# Substitutions in a minibinder for an Inhella isochorismatase family protein

The target is an isochorismatase family protein from Inhella.

Target sequence: MTRALLLIDLQRGAFDGERCDPMPDGDPLVAACLRLLEAARRRGEPVIWIQHAEEEPEAPLHPQCPGFEIDPRLDPAPHEPRIVKSAPSAFSNPLLSETLERLGVTQLVLAGLQSELCVQATAAAALQRGLPTSLIRDAHHTWPRAGHSATEVRKQVNEELEDAGVTLLSAAQYCTA

Starting binder sequence: SKEALRVFRLFVRFFPRHPEFFTKEEFEETLEDMKKVNPKLAELFEEMWEAHKNGDEEKMEKAYEEAMKLLDELESQ

Here is the predicted structure of the unmutated complex.
Amino acid sequence: MTRALLLIDLQRGAFDGERCDPMPDGDPLVAACLRLLEAARRRGEPVIWIQHAEEEPEAPLHPQCPGFEIDPRLDPAPHEPRIVKSAPSAFSNPLLSETLERLGVTQLVLAGLQSELCVQATAAAALQRGLPTSLIRDAHHTWPRAGHSATEVRKQVNEELEDAGVTLLSAAQYCTA
Amino acid sequence: SKEALRVFRLFVRFFPRHPEFFTKEEFEETLEDMKKVNPKLAELFEEMWEAHKNGDEEKMEKAYEEAMKLLDELESQ
């Protein structure tokens, strides 16, 4: 039985303020994800990187701009799979399912951004596939939306996904296992 | 099953807020899963999809509310 860490859309363009407002609490998010990454590597658990590609040339995550790259603070390893997507769910690229099968992955652990978009969509798709899924409740984040703070949006996503069958873990719980 | 109904509830809540997240393929997969559990739920979800395509917010809201009510009924049994 193999558990993989799926790091969703932790790309420079979400944090650097060049083409959109930098994510609030972006530094704590990256720091939390670094701890998850180090724990997964220490345990020999697969790490899979998801990158979102935007088509609009001026967009923060367009493949031709520096914002597309995984945030350099995270230091992805060359052998860790990278999967590019252009829709919210990471499962929209069939390479994800193929990669999970090749690695013998039977459980997913999710972290990254945005809480209510790519994280939630990917979690829902994993559940639909019958794949046991955990979300690190304090290692995903977003921007304020529709009169709600980023923290309120994250809290709602944690509640909705837990109600749907996702297991919530803290970063501390994930790192001490 | 109750687990399937909870996942369907997530999709029903998710779709009106973020219809752009469903590719046609993902929608069709979800619809087929719903049909296996409750054909009326699948019909309502399809109505939500069509309402989105037509920009019909009133139809979207009505189909959403009816789907949520049906899910409440199914989960209470």

All structures and outcomes described here come from computation, and none has been measured in an experiment.

## Design 1: Leu10 to Lys

The starting binder, the running best at the outset, has no reliably predicted position on the target, so Leu10 in its first helix has no identifiable partners. With Lys here, predicted binding is weaker, and the placement stays uncertain. Putting a charge in place of a hydrophobic side chain may spoil a surface suited to burial.

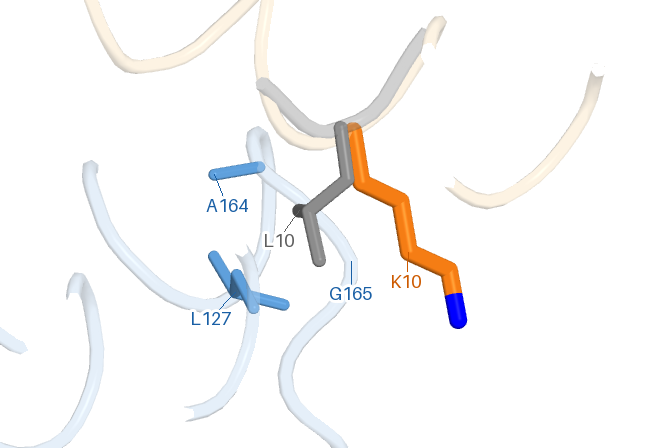
Leu10 to Lys near target Leu127, Ala164 and Gly165, with the old binder laid onto the new pose, the old side chain gray, the new one orange and target residues blue. The close-ups each come from a single predicted structure, whose polar contacts are dashed; some don't hold up in repeat predictions, and the text doesn't count them.

## Design 2: Arg13 to Tyr

Binder Arg13, also in helix 1 and without known partners, becomes Tyr. The design ranks lower than the start and still does not dock convincingly. An aromatic ring replaces a positive charge, which would matter if this position faces an acidic group.

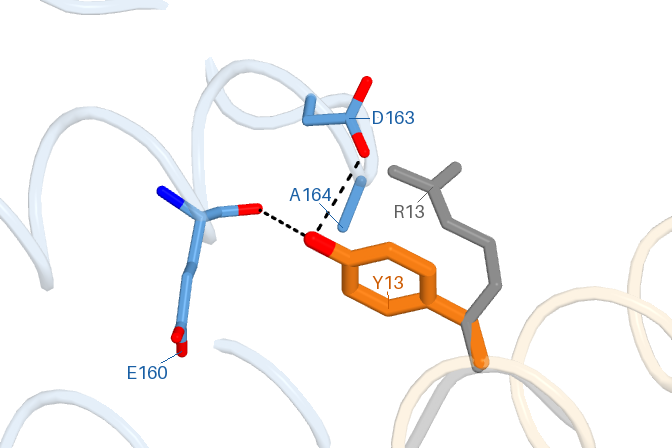
Arg13 to Tyr near target Glu160, Asp163 and Ala164, with the old binder laid onto the new pose.

## Design 3: Glu20 to Trp

Glu20 lies in the binder loop after helix 1, and Trp exchanges its charge for a large ring system. Computed binding goes down. Neither version settles on the target, so the cause is unclear.

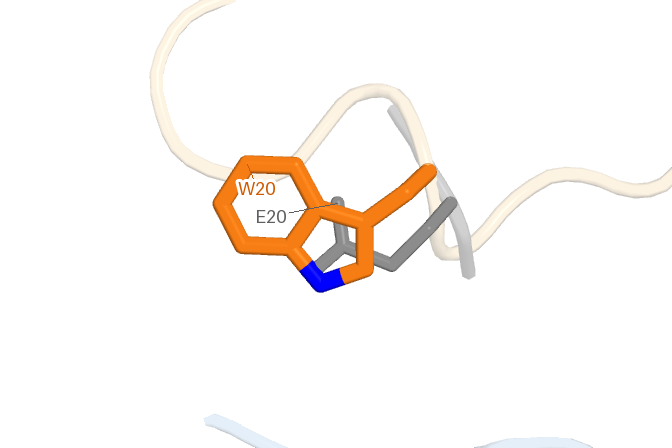
Glu20 to Trp, with no target residue close enough to draw.

## Design 4: Phe11 to Val

Back in helix 1, binder Phe11 shrinks to Val. This is a poorer predicted binder than the start, again with no dependable placement. Val offers less hydrophobic surface and is less suited to a helix, and either could contribute.

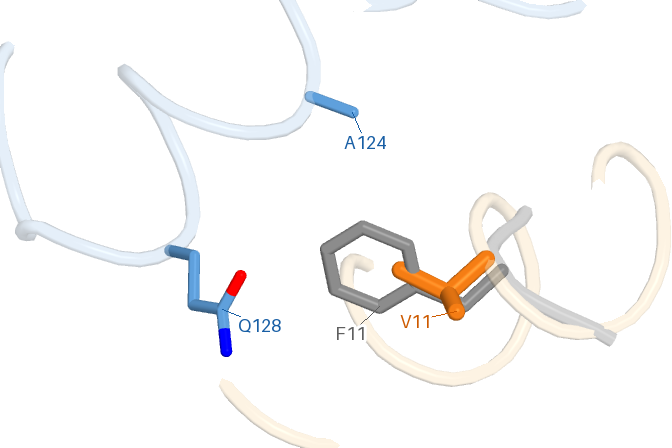
Phe11 to Val beside target Ala124 and Gln128.

## Design 5: Thr30 to Ala

Changing Thr30 to Ala removes a hydroxyl and a methyl group from the binder's second helix. The design ranks lower. Ala usually favors helices, but that brings no evident advantage here, and there are no trustworthy contacts to explain the loss.

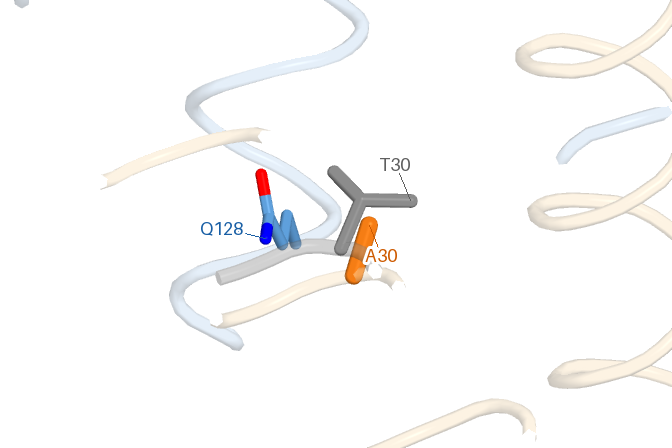
Thr30 to Ala beside target Gln128.

## Design 6: Arg17 to His and His18 to Ile

Two neighboring binder residues change together: Arg17 at the end of helix 1 becomes His, and His18 in the loop becomes Ile. Predicted binding weakens, and docking remains unresolved. The pair gives up a dependable positive charge at 17 and side-chain hydrogen bonding at 18, but their effects cannot be separated.

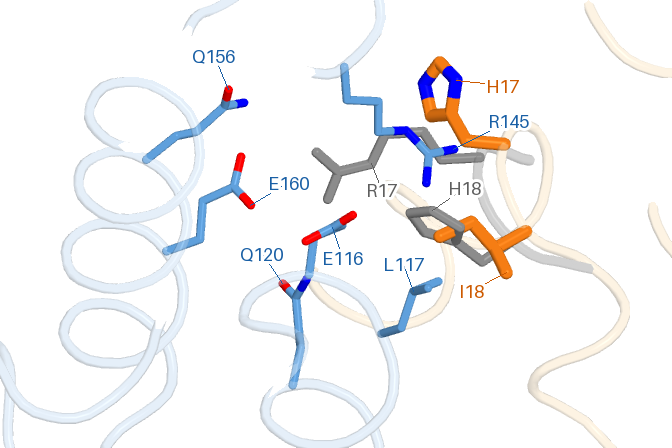
Arg17 to His and His18 to Ile near target Glu116, Leu117, Gln120, Arg145, Gln156 and Glu160.

## Design 7: Glu26 to Asp

In binder helix 2, Glu26 to Asp keeps the negative charge on a shorter side chain. Computed binding falls. Reduced reach or Asp's lower helix preference might be responsible, though the model is too uncertain to say.

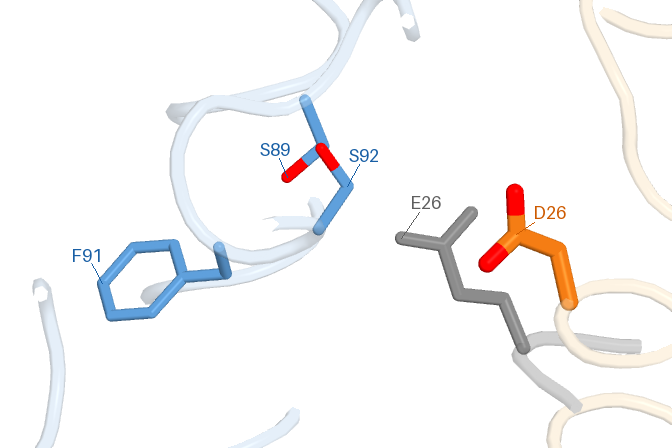
Glu26 to Asp near target Ser89, Phe91 and Ser92.

## Design 8: Glu29 to Leu

Further along the same helix, acidic Glu29 becomes hydrophobic Leu. The result is a poorer predicted binder that still lacks a clear position on the target. The lost charge may have been useful. The starting sequence remains the running best.

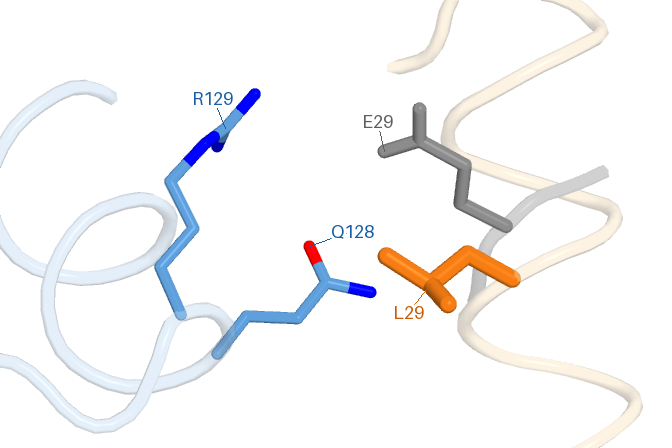
Glu29 to Leu near target Gln128 and Arg129.

## Design 9: Phe21 to Gln and Met68 to Glu

Two hydrophobic binder residues without assigned partners turn polar: Phe21 in the loop becomes Gln, and Met68 in helix 4 becomes Glu. Predicted binding is stronger, and both substitutions enter the running best.

The binder now docks with confidence. Gln21 rests against target Pro88 and Leu117, while Glu68 makes no consistent contact with the target. The slimmer, more flexible Gln may fit this spot more easily than Phe, but Glu68 could act through the binder's fold, so neither earns the credit alone.

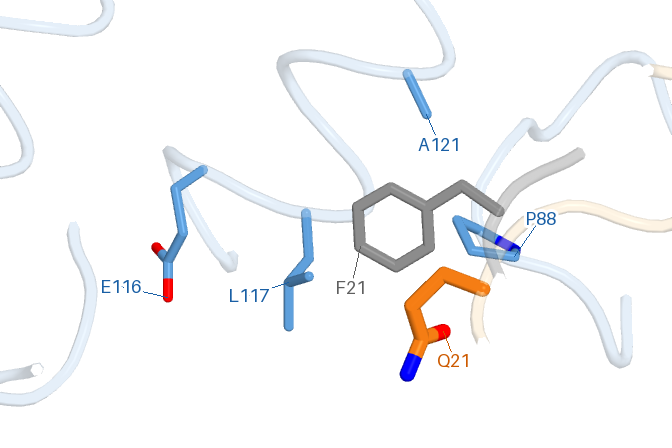
Phe21 to Gln near target Pro88, Glu116, Leu117 and Ala121.

## Design 10: Phe15 to Leu

Binder Phe15, in helix 1, has no lasting contact with the target and is replaced by Leu. The design ranks higher and becomes the running best.

Leu15 does not engage the target either, but its neighbor Phe14 leaves target Gln120 and packs against Leu117. A smaller residue at 15 may let that ring settle onto a more hydrophobic partner.

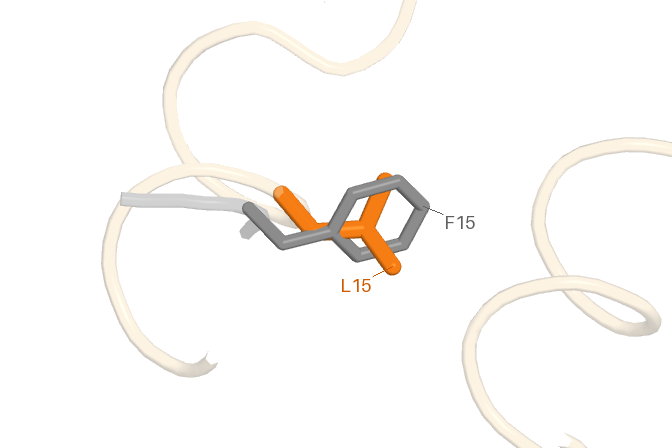
Phe15 to Leu, with no target residue close enough to draw.

## Design 11: Phe14 to Trp

Binder Phe14 now nestles against target Pro88, Leu117 and Ala121. When it is enlarged to Trp, computed binding goes down sharply. The binder also loses its well-defined placement. This nonpolar patch probably has room for a phenyl ring but not for the larger indole, and Phe14 stays.

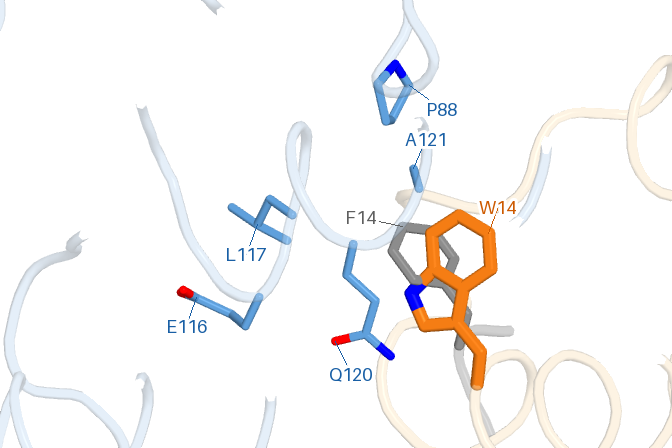
Phe14 to Trp among target Pro88, Glu116, Leu117, Gln120 and Ala121.

## Design 12: Val7 to Phe and Phe11 to Trp

In binder helix 1, Val7 lies against target Leu127 and Gln128, and Phe11 against Ala124 and Gln128. Enlarging them to Phe and Trp, respectively, gives weaker predicted binding, so neither is kept.

Phe7 retains the same partners. Trp11 spreads over target Ala121, Ala124 and Ala125 and hydrogen-bonds to Gln128, while binder His18 gains packing against target Glu116. These added contacts do not explain the decline. The extra bulk may keep the helices from sitting closely together, though either substitution could be responsible.

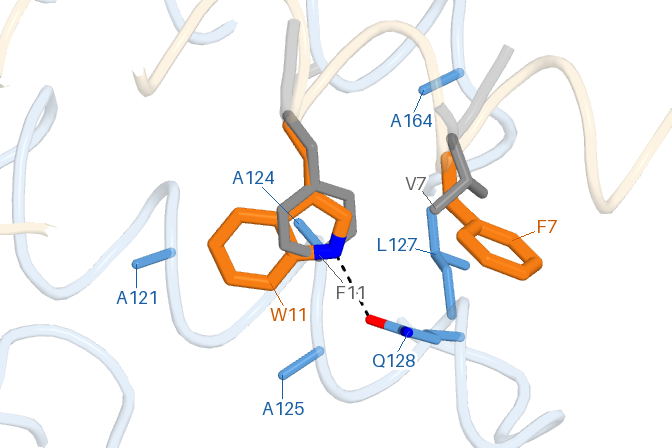
Val7 to Phe and Phe11 to Trp near target Ala121, Ala124, Ala125, Leu127, Gln128 and Ala164.

## Design 13: Arg17 to Ala

Binder Arg17 forms a salt bridge with target Glu160. Cutting it back to Ala yields a poorer predicted binder, and the running best is unchanged. Ala17 has no stable contact with the target, so the missing charge pair is the likely cost.

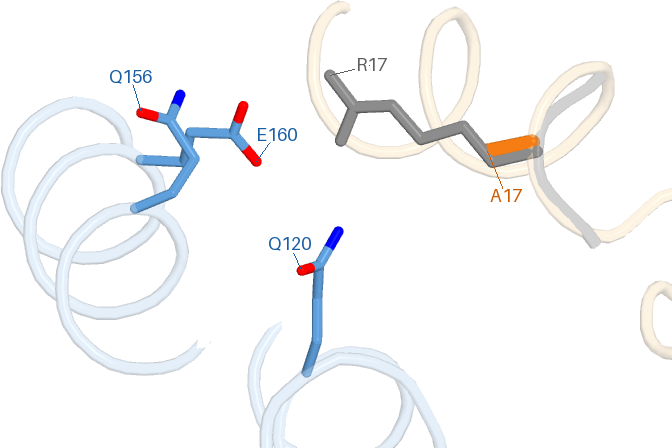
Arg17 to Ala near target Gln120, Gln156 and Glu160.

## Design 14: Glu66 to Lys

Glu66, in binder helix 4, has no regular partner on the target, and Lys reverses its charge. Computed binding is about the same, and the substitution is not carried forward. Lys66 also stays clear of the target, which suggests that charge matters little here.

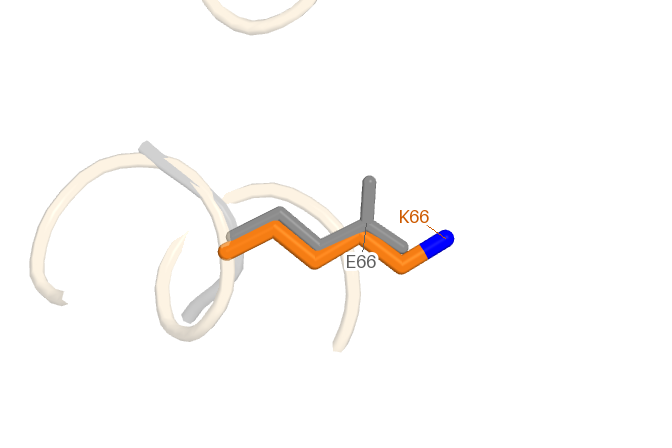
Glu66 to Lys, with no target residue close enough to draw.

## Design 15: Arg17 to Phe

Binder Arg17, still paired with target Glu160, is this time replaced by Phe. The design ranks far lower than the running best, and its docking becomes unreliable. Like Ala, Phe cannot form the salt bridge. It also brings a rigid hydrophobic ring to a polar site, which may explain the larger penalty.

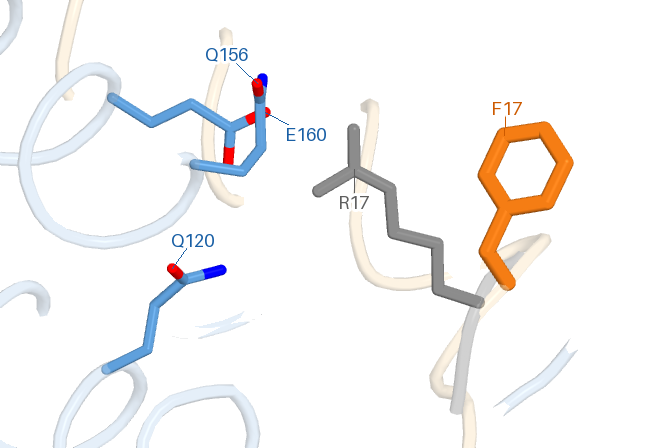
Arg17 to Phe near target Gln120, Gln156 and Glu160.

## Design 16: Glu75 to Leu

Near the end of binder helix 4, Glu75 makes no persistent contact with the target. With Leu in its place, predicted binding is much stronger, making this the running best.

Leu75 has no lasting target partner either, so the contacts leave the gain unexplained. Leu might steady the helix or its packing within the binder, but that is conjecture.

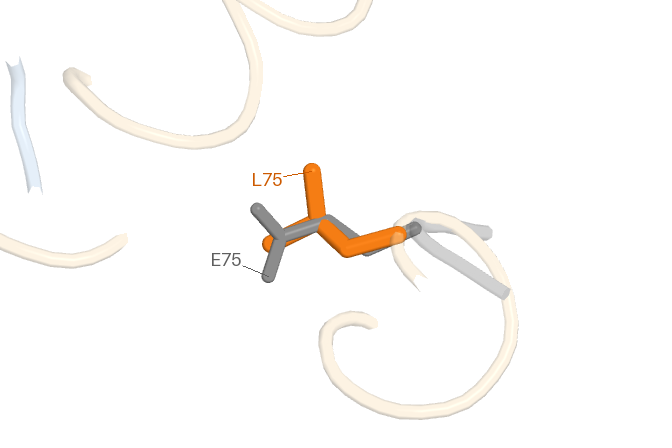
Glu75 to Leu, with no target residue close enough to draw.

## Design 17: Asp33 to Ser

Asp33, in binder helix 2, hydrogen-bonds to target Gln128 and is changed to Ser. Computed binding goes up, and the substitution is kept.

Ser33 only grazes Gln128. Holding a charged group at an interface costs some of its hydration, and the hydrogen bond may not have repaid that cost. Ser could also leave more room around Gln128.

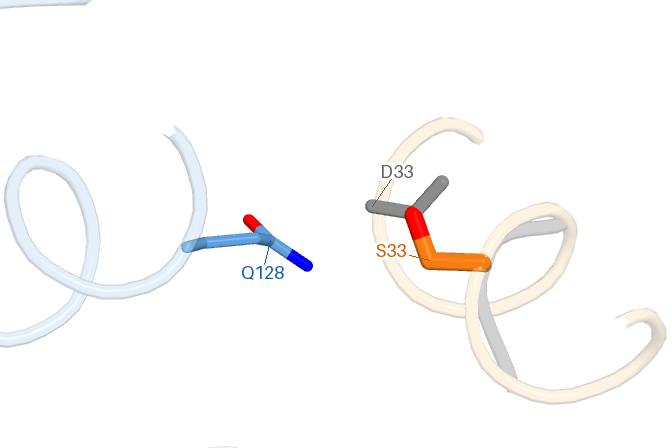
Asp33 to Ser beside target Gln128.

## The best design

The best design overall carries Phe15 to Leu, Phe21 to Gln, Asp33 to Ser, Met68 to Glu and Glu75 to Leu. It is a far better predicted binder than the start, with a confidently modelled interface.

Final binder sequence: SKEALRVFRLFVRFLPRHPEQFTKEEFEETLESMKKVNPKLAELFEEMWEAHKNGDEEKMEKAYEEAEKLLDELLSQ

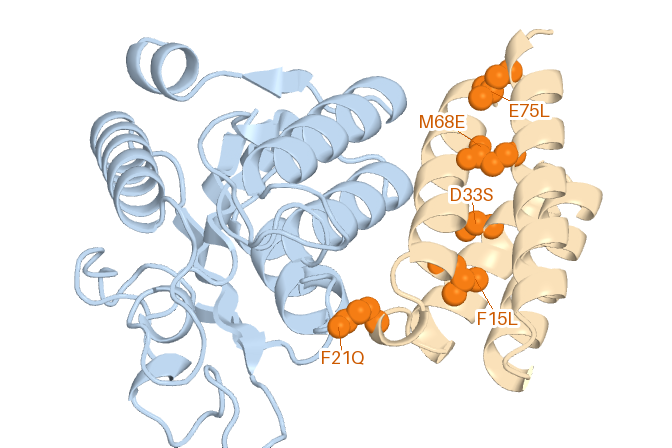
The final complex, with the target pale blue, the binder pale orange and side chains that differ from the start as orange spheres.

## What this target wants from a binder

The predictions favor a hydrophobic face on binder helix 1. Val7 covers target Leu127 and Gln128; Leu10 meets Ala124, Glu160, Leu161 and Ala164; Phe11 lies on Ala124 and Gln128; and Phe14 fits against Pro88, Leu117 and Ala121. Binder Arg6 adds packing against target Ala164. Size appears to matter: avoid Trp at 14, Val at 11, and enlarging 7 and 11 together. Lys at 10 is also disfavored.

Around this face, the predictions favor complementary charges. Binder Arg13 and Arg17 form salt bridges with target Glu160, and binder Glu29 with target Arg129. Every design that replaces one of them ranks lower. The final contacts offer a plausible reason, although positions 13 and 29 were varied only while docking was uncertain.

In the binder loop, His18 hydrogen-bonds to the backbone of target Glu116 and packs against Leu117, while Gln21 rests on target Pro88. Both are worth retaining, though neither position was changed alone. Beside target Gln128, small, neutral Ser at binder position 33 is preferred to Asp. Away from direct contact, the predictions favor Leu at binder positions 15 and 75, so the residues supporting the interface deserve attention too.